The target was a response regulator from Thermus.

Target sequence: MRWAWVVDDSPERYEVLGLFLQSRWGVEAVRFSPEVPEDFGEAWVVSLDYHLAGCTALEALKRLPPERLAGRLYVVHSTAGLEATLLEDWLRKQGLEVIRYPYTLIRMEVRPKRRLGRSGPVQPPG

Starting minibinder sequence: RRVRITLDIPPGQEVLLRIIVDGKTLRYFTRGPLTITVDMDDDTITIDIYFPGDPEDELTVTEDEVSSFGLSVDVVEIN

Here is the predicted structure of the unmutated complex.
Amino acid sequence: MRWAWVVDDSPERYEVLGLFLQSRWGVEAVRFSPEVPEDFGEAWVVSLDYHLAGCTALEALKRLPPERLAGRLYVVHSTAGLEATLLEDWLRKQGLEVIRYPYTLIRMEVRPKRRLGRSGPVQPPG
Amino acid sequence: RRVRITLDIPPGQEVLLRIIVDGKTLRYFTRGPLTITVDMDDDTITIDIYFPGDPEDELTVTEDEVSSFGLSVDVVEIN
């Protein structure tokens, strides 16, 4: 099974990050953690924020044995520009496959418009 | 009533849409413009747009304000 880990201490981000991983890289199941786990196991993809509750992802990854990092894609979804670059650069220097994939969320609450008593793409009859 | 939602975005831009209407959640992933038709009974619809780009925490915006992100969303009742 093609698993992914999402490491982010903001649970409200888990759904969107999981859906992007499933849609973009064909991941079949997603695990979520507020911190870097001791072992990513069989994960195909690991998606990382930089700032976590007790430390940075970079600090946590540096504490893992290098063999536990190998063999998967790393996605840096952190939106903190300089910090995301530091994490990306360090991962690349370890010989790991890395890409940057930050995101923005906008929310709209919308009352549908009526257009001159017409349905469809906004043109009056004519 | 039938409602048309038109998302106009640059070709190739990845967007995840989450549309909440009448207690239902619809999800669409697209790499370009998208038009969706839904039936709804409620007065309002919630549209969440996730896309790669500069980070903001969740922002609540109007249809007019969404253009500042390089996106266009139009929500129209059709008859």
């Amino acid at each position: 099974m093609r698993w992914a880990w999402v490491v982010d201490d903001s649970p409200e981000r888990y759904e969107v990050l999981g859906l992007f991983l499933q849609s973009r890289w064909g991941v079949e199941a997603v695990r979520f953690s507020p911190e870097v786990p001791e072992d990513f196991g069989e994960a195909w993809v690991v998606s990382l924020d930089y700032h976590l509750a007790g430390c940075t992802a970079l600090e946590a990854l540096k504490r893992l044995p290098p063999e536990r990092l190998a063999g998967r894609l790393y996605v840096v979804h952190s939106t903190a520009g300089l910090e995301a670059t530091l994490l990306e650069d360090w991962l690349r220097k370890q010989g790991l496959e890395v890409i940057r994939y930050p995101y923005t969320l906008i929310r709209m609450e919308v009352r549908p418009k009526r257009r001159l008593g017409r349905s469809g793409p906004v043109q009056p009859p004519g | 009533r039938r409602v048309r939602i038109t998302l106009d975005i640059p070709p190739g831009q990845e967007v995840l849409l989450r549309i909440i209407v009448d207690g239902k959640t619809l999800r669409y992933f697209t790499r370009g413009p998208l038009t969706i038709t839904v039936d709804m009974d409620d007065d309002t619809i919630t549209i969440d747009i996730y896309f790669p780009g500069d980070p903001e925490d969740e922002l609540t915006v109007t249809e007019d304000e969404v253009s500042s992100f390089g996106l266009s969303v139009d929500v129209v009742e059709i008859n």

All structures and binding outcomes described here were predicted by computation, and none was measured in an experiment.

The first candidate changed binder leucine 16 to valine and phenylalanine 51 to leucine, and it came out far behind the starting design in the prediction. Leu16 had rested against the target's helical residues Val16, Leu19 and Phe20, while Phe51 had covered target Thr104 and Ile106. Shrinking both side chains probably left these surfaces poorly filled, but the candidate could not be placed reliably on the target. The starting design remained the baseline.

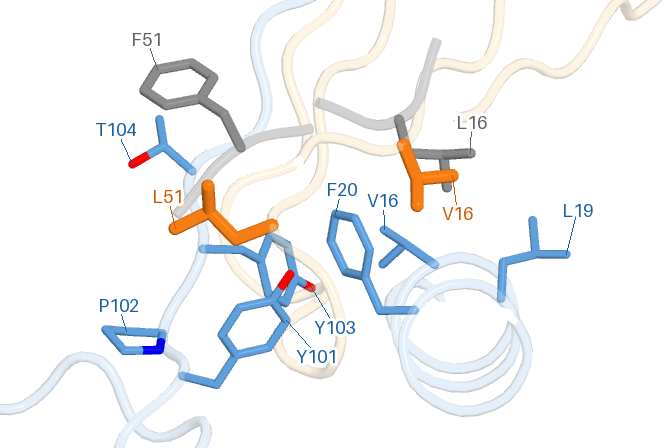
Leucine 16 to valine and phenylalanine 51 to leucine, overlaid on the earlier pose, with old side chains gray, new ones orange and target residues, including Val16, Phe20 and Thr104, blue. In every panel, a dashed line is a polar contact in that particular model; a bond that most other predictions lack is treated as absent in the text.

Mutating glutamate 14 to leucine, isoleucine 45 to glutamine and tyrosine 50 to arginine also put the binder far behind. Glu14 had formed a salt bridge with target Arg24 and a hydrogen bond with Tyr101, and Ile45 had touched target Val110. Tyr50 had lain among target Val16, Phe20, Tyr103 and Leu105, a largely nonpolar patch that would be expected to suit arginine poorly. No dependable binding geometry emerged to test that explanation.

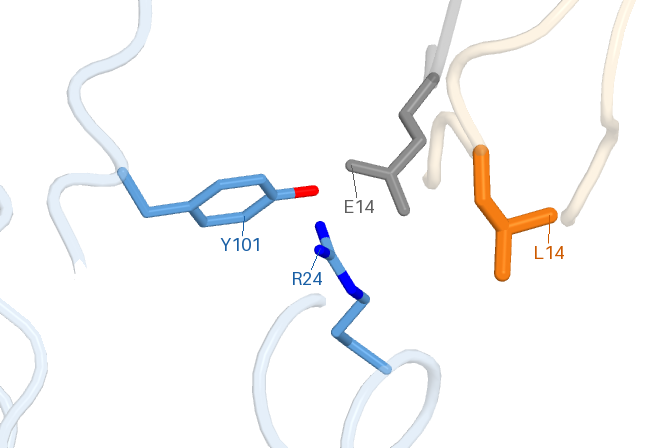
Glutamate 14 to leucine, overlaid on the earlier pose beside target Arg24 and Tyr101.

With leucine 59 changed to valine and phenylalanine 69 to tyrosine, the next candidate finished level with the baseline and was not adopted. Val59 kept the backbone hydrogen bonds to target Leu105 and Arg107, which need no particular side chain. In the binder's helix, Tyr69 met target Ile106 as the original aromatic ring had.

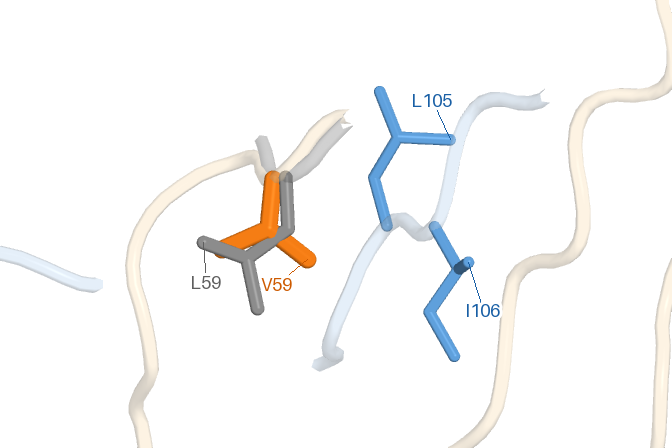
Leucine 59 to valine, with target Leu105 and Ile106.

A candidate combining phenylalanine 69 to valine, valine 73 to tyrosine and valine 76 to phenylalanine fell behind. The original residues had contacted target Ile106, Met108 and Arg115, respectively. Removing bulk from the binder's helix while adding it to the last strand may have spoiled the fit, although the modelled complex was too uncertain to show how.

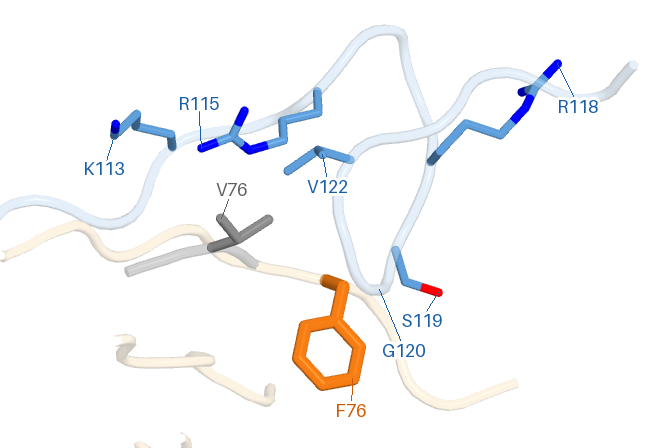
Valine 76 to phenylalanine, overlaid on the earlier pose near target Lys113 and Arg115.

Two mutations in a binder loop, glycine 53 to serine and glutamate 56 to glycine, came out far ahead in the prediction. Gly53 had only grazed the target, whereas Ser53 made a backbone hydrogen bond with target Pro102 and also hydrogen-bonded to Thr104. Position 56 stayed in marginal contact, but neighbouring Asp57 gained backbone bonds to target Tyr103, Thr104 and Leu105. Serine's hydroxyl and glycine's flexibility may together have let the loop settle against the target strand. Both mutations entered the baseline.

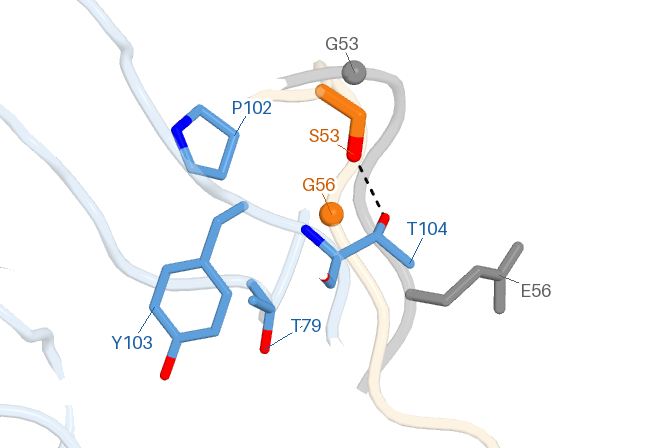
Glycine 53 to serine and glutamate 56 to glycine, with target Thr79, Pro102, Tyr103 and Thr104.

Changing threonine 46 to tyrosine and aspartate 48 to tyrosine moved the design far ahead again, and both were carried forward. These positions lay on a binder strand paired with the target's. Thr46 had touched target Arg107, while Tyr46 lay against Glu109 instead. Tyr48 gave up the aspartate's salt bridge to target Arg107 but packed against both that residue and Leu105. Broad rings can cover the nonpolar stems of long charged side chains, which plausibly outweighed the lost ion pair.

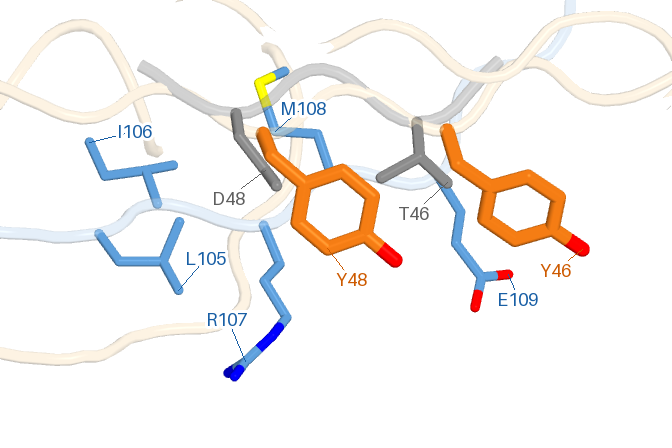
Threonine 46 to tyrosine and aspartate 48 to tyrosine, along target Leu105 through Glu109.

Leucine 59 to valine, now paired with glutamate 63 to valine, left the binder far behind the new baseline. Glu63 had reached from the binder's helix to target Met108 and Val110, but the shorter Val63 scarcely met Met108. The binder shifted on the target, and position 59 lost its backbone pairing. Since Val59 had been tolerated earlier, the change at 63, or the combination, was the likelier cause.

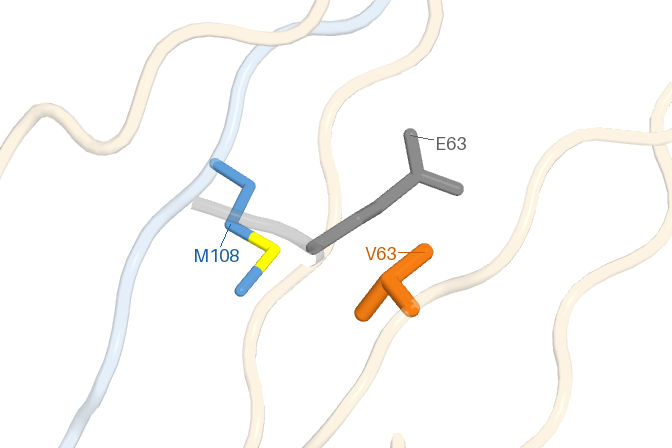
Glutamate 63 to valine, with target Met108.

The candidate carrying aspartate 57 to glutamine and leucine 59 to alanine trailed by a wide margin. Gln57 kept the backbone bond to target Leu105 but lost those to Tyr103 and Thr104, merely leaning on the latter. Ala59 preserved its strand pairing. Removing a negative charge near this basic stretch of the target may have mattered, though the two mutations were not separated.

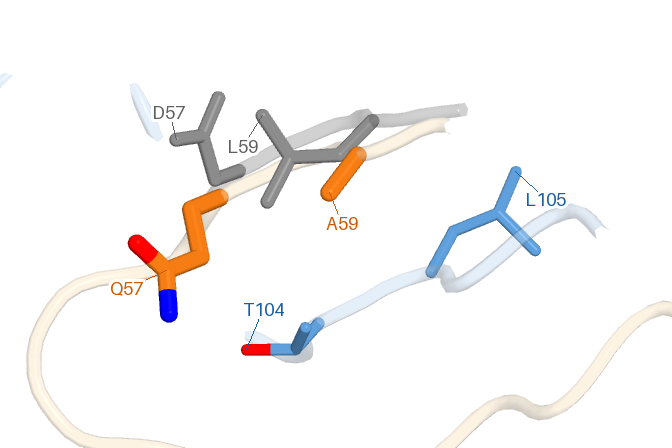
Aspartate 57 to glutamine and leucine 59 to alanine, with target Thr104 and Leu105.

Proline 52 to isoleucine together with aspartate 57 to arginine likewise came out far behind. Ile52 retained proline's contacts with target Phe20 and Tyr101 and added Pro102 and Tyr103, while Arg57 kept the aspartate's backbone bonds. The contacts therefore did not explain the result; lost proline rigidity and the reversed charge were both possibilities.

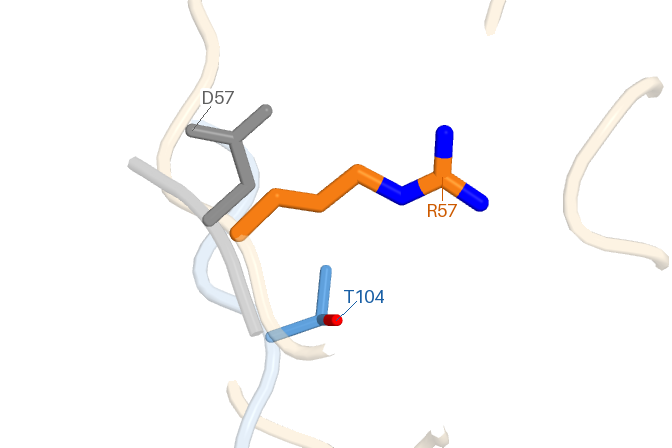
Aspartate 57 to arginine, with target Thr104.

Next came glutamate 14 to aspartate, isoleucine 47 to alanine and threonine 60 to serine, which together came out ahead and became the baseline. Asp14 still touched target Phe20 and hydrogen-bonded to Ser23, though no longer to Tyr101. Ala47 maintained the backbone bond with target Met108, and Ser60 largely withdrew from target Arg107. All three side chains became smaller without forming anything new, so the contacts offered no clear reason for the gain.

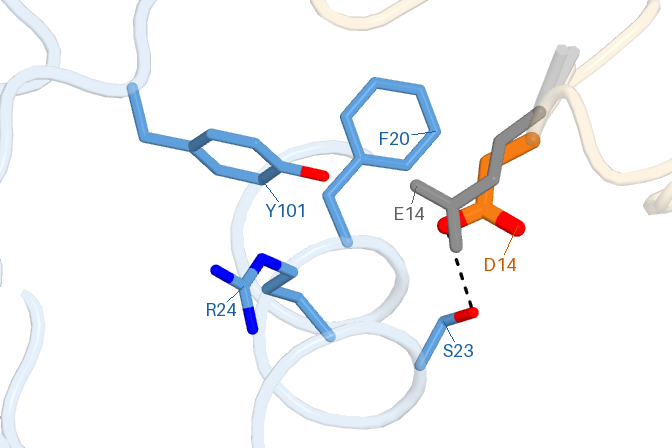
Glutamate 14 to aspartate, with target Phe20, Ser23, Arg24 and Tyr101.

Mutating tyrosine 50 to histidine, glycine 56 to tyrosine and glutamate 77 to tryptophan set the design far back in the prediction. His50 occupied the same nonpolar patch with a smaller, more polar ring. Tyr56 reached target Thr79 and Trp77 met target Pro112 and Arg114, but binder Asp57 lost its backbone bond to target Tyr103. Poorer filling at 50 or a less pliable loop could have outweighed the added contacts.

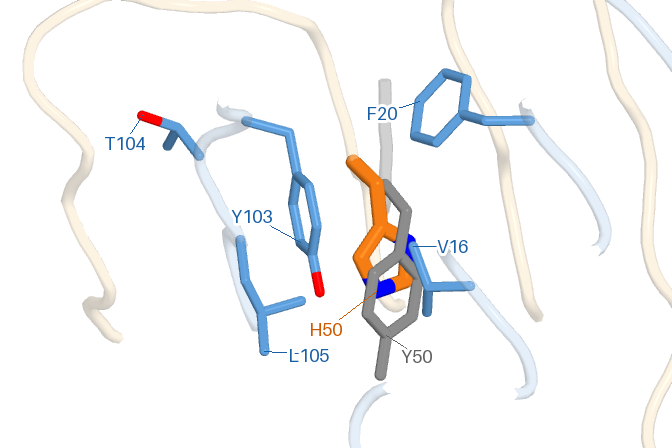
Tyrosine 50 to histidine, among target Val16, Phe20, Tyr103 and Leu105.

Alanine 47 to serine with phenylalanine 51 to serine ended far behind, without a trustworthy placement on the target. Ala47 had bonded to target Met108 through its backbone, whereas Phe51 had supplied both a backbone bond and a ring over target Thr104 and Ile106. A small hydroxyl side chain could hardly replace that cover, and the result echoed the earlier loss of Phe51.

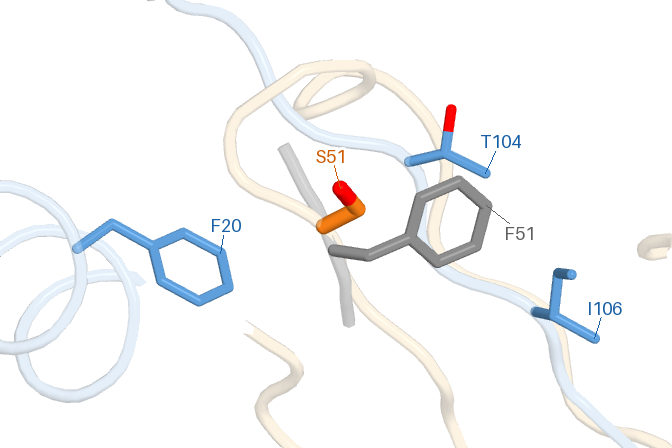
Phenylalanine 51 to serine, overlaid on the earlier pose near target Phe20, Thr104 and Ile106.

The prediction placed glutamate 58 to lysine plus glutamate 77 to leucine behind the baseline. Glu58 had lain against target Leu105 and Arg107 and formed a salt bridge with the arginine. Lys58 lost these contacts and made a backbone bond to target Thr104 instead. Leu77 kept its backbone bond to target Lys113 and added contact with Pro112, making the charge reversal at 58 the more plausible liability.

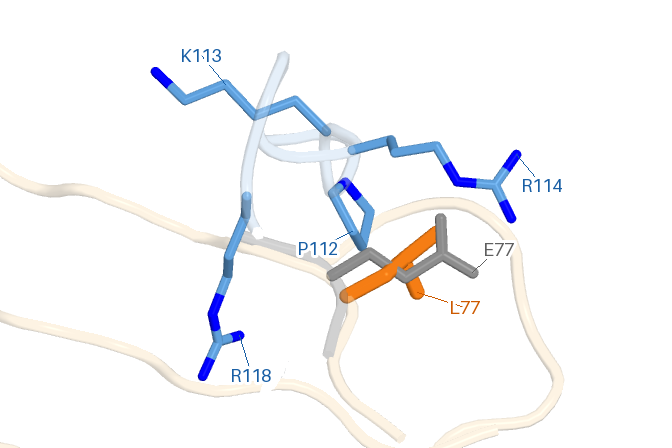
Glutamate 77 to leucine, with target Pro112, Lys113 and Arg114.

Changing aspartate 57 to glutamate and leucine 59 to isoleucine made no appreciable difference, and the baseline stood. Glu57 held the backbone bonds to target Thr104 and Leu105 but not Tyr103, and Ile59 paired as leucine had. Set beside the glutamine and arginine candidates, this suggested that negative charge at 57 mattered more than the bond to target Tyr103.

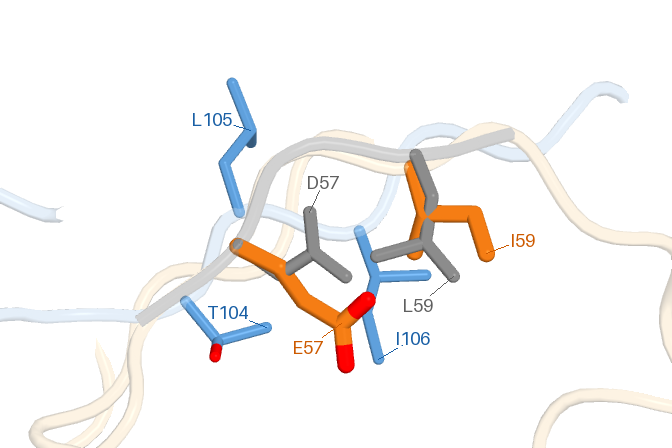
Aspartate 57 to glutamate and leucine 59 to isoleucine, with target Thr104, Leu105 and Ile106.

A candidate with isoleucine 45 to leucine, alanine 47 to serine and leucine 59 to alanine also drew level and was set aside. All three positions kept their backbone bonds, while Leu45 added packing against target Val110 and Ser47 against target Met108. The tolerance of Ser47 and Ala59 here pointed to their earlier partners, Ser51 and Gln57, as the likelier sources of those setbacks.

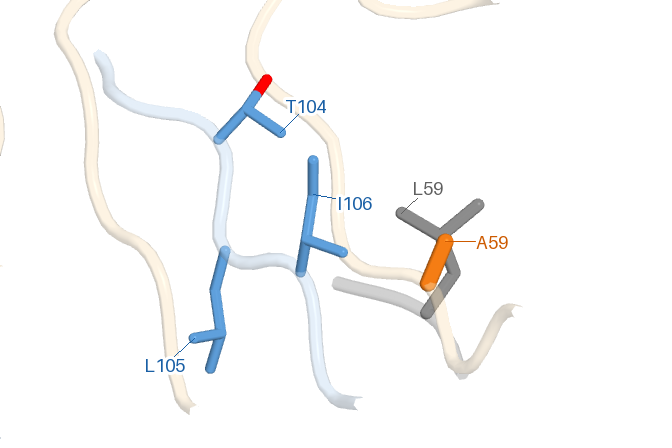
Leucine 59 to alanine, with target Thr104, Leu105 and Ile106.

Arginine 1 to lysine, arginine 27 to glutamine and tyrosine 46 to tryptophan came out about even, leaving the baseline unchanged. Position 1 still only brushed target Pro112. Gln27 replaced a salt bridge to target Glu15 with a hydrogen bond, and Trp46 extended over target Met108 as well as Glu109. Each replacement apparently did much the same job as its predecessor.

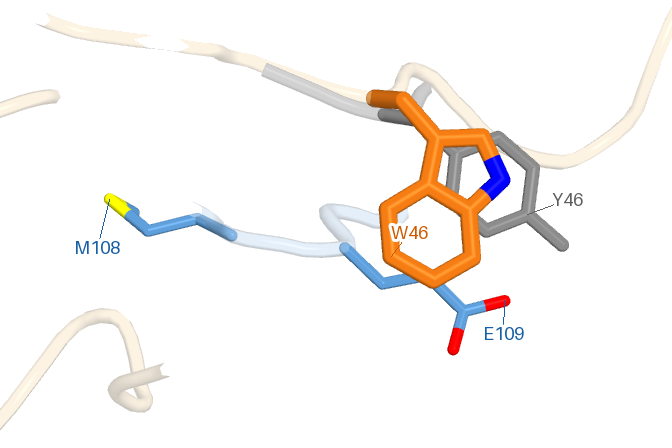
Tyrosine 46 to tryptophan, with target Met108 and Glu109.

When proline 52 was changed to asparagine, proline 55 to lysine and glutamate 58 to alanine, the design dropped far behind. All three new residues made hydrogen bonds to the target, but Ala58 could not keep the salt bridge to target Arg107. Binder positions 50 and 52 both lost contact with target Phe20, and Asp54 lost its salt bridge to target Arg100. Removing two prolines may have loosened the turn that positioned these residues.

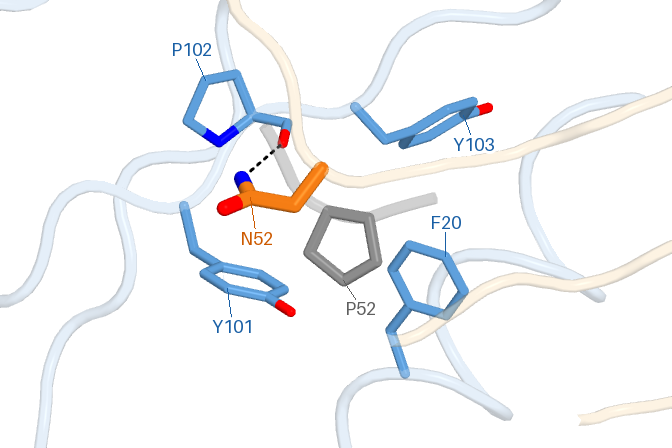
Proline 52 to asparagine, with target Phe20, Tyr101, Pro102 and Tyr103.

Aspartate 43 to tryptophan with tyrosine 46 to arginine roughly matched the baseline and was not retained. Asp43 had sat in a loop at the fringe of the interface, and Trp43 reached target Pro125 without evident benefit. Arg46 still lay against target Glu109, suggesting that a long side chain could serve there without being aromatic.

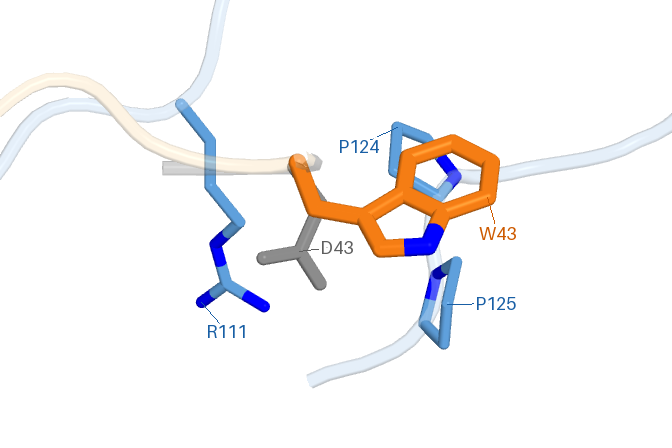
Aspartate 43 to tryptophan, with target Arg111, Pro124 and Pro125.

The combination of aspartate 14 to glutamate, isoleucine 49 to serine and glycine 56 to serine came out far behind, and its binding geometry was uncertain. Asp14 had contacted target Phe20 and Ser23, but glutamate had done so in an earlier baseline. Suspicion fell more on Ser49, which removed a strand-favouring hydrophobic residue paired with target Ile106, or on the loss of glycine's freedom in the loop.

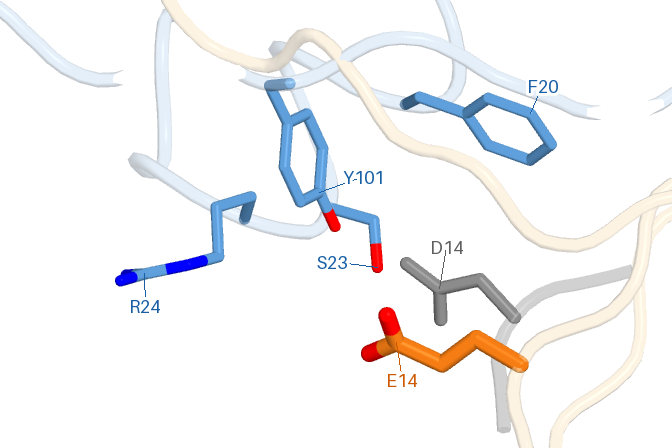
Aspartate 14 to glutamate, overlaid on the earlier pose near target Phe20, Ser23, Arg24 and Tyr101.

The best design overall thus carried Asp14, Tyr46, Ala47, Tyr48, Ser53, Gly56 and Ser60. It came out far ahead of the starting minibinder in the prediction, with a confidently modelled interface.

Final sequence: RRVRITLDIPPGQDVLLRIIVDGKTLRYFTRGPLTITVDMDDDTIYAYIYFPSDPGDELSVTEDEVSSFGLSVDVVEIN

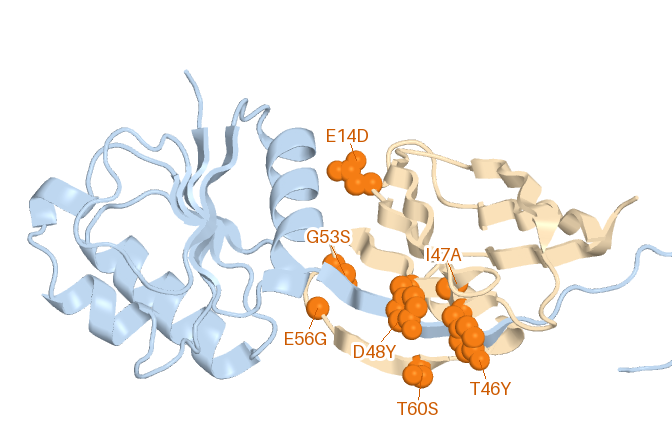
The whole final complex, with the target pale blue, the binder pale orange and side chains that differ from the start as orange spheres.

The predictions favoured a binder that gripped the target's strand from Tyr103 to Val110 through backbone hydrogen bonds, using binder residues 45 to 51 and 57 to 61, with residues 75 and 77 holding target Lys113. Positions 45, 47 and 59 accepted several side chains. Elsewhere, the preferred designs had aromatic Tyr50 and Phe51 over the target's nonpolar patches, Leu16 against its helix, and large side chains at 46 and 48 beside its Glu109 and Arg107. They also had a turn containing Pro52, Ser53 and Gly56, acidic residues at 57 and 58, and Glu63 reaching target Met108 and Val110.

Because mutations always came in groups, these individual preferences remained inferences. On that evidence, the changes to avoid were smaller or more polar side chains at binder positions 49 to 51, replacement of the turn's prolines or glycine, and removal of the acidic side chains at 57, 58 or 63.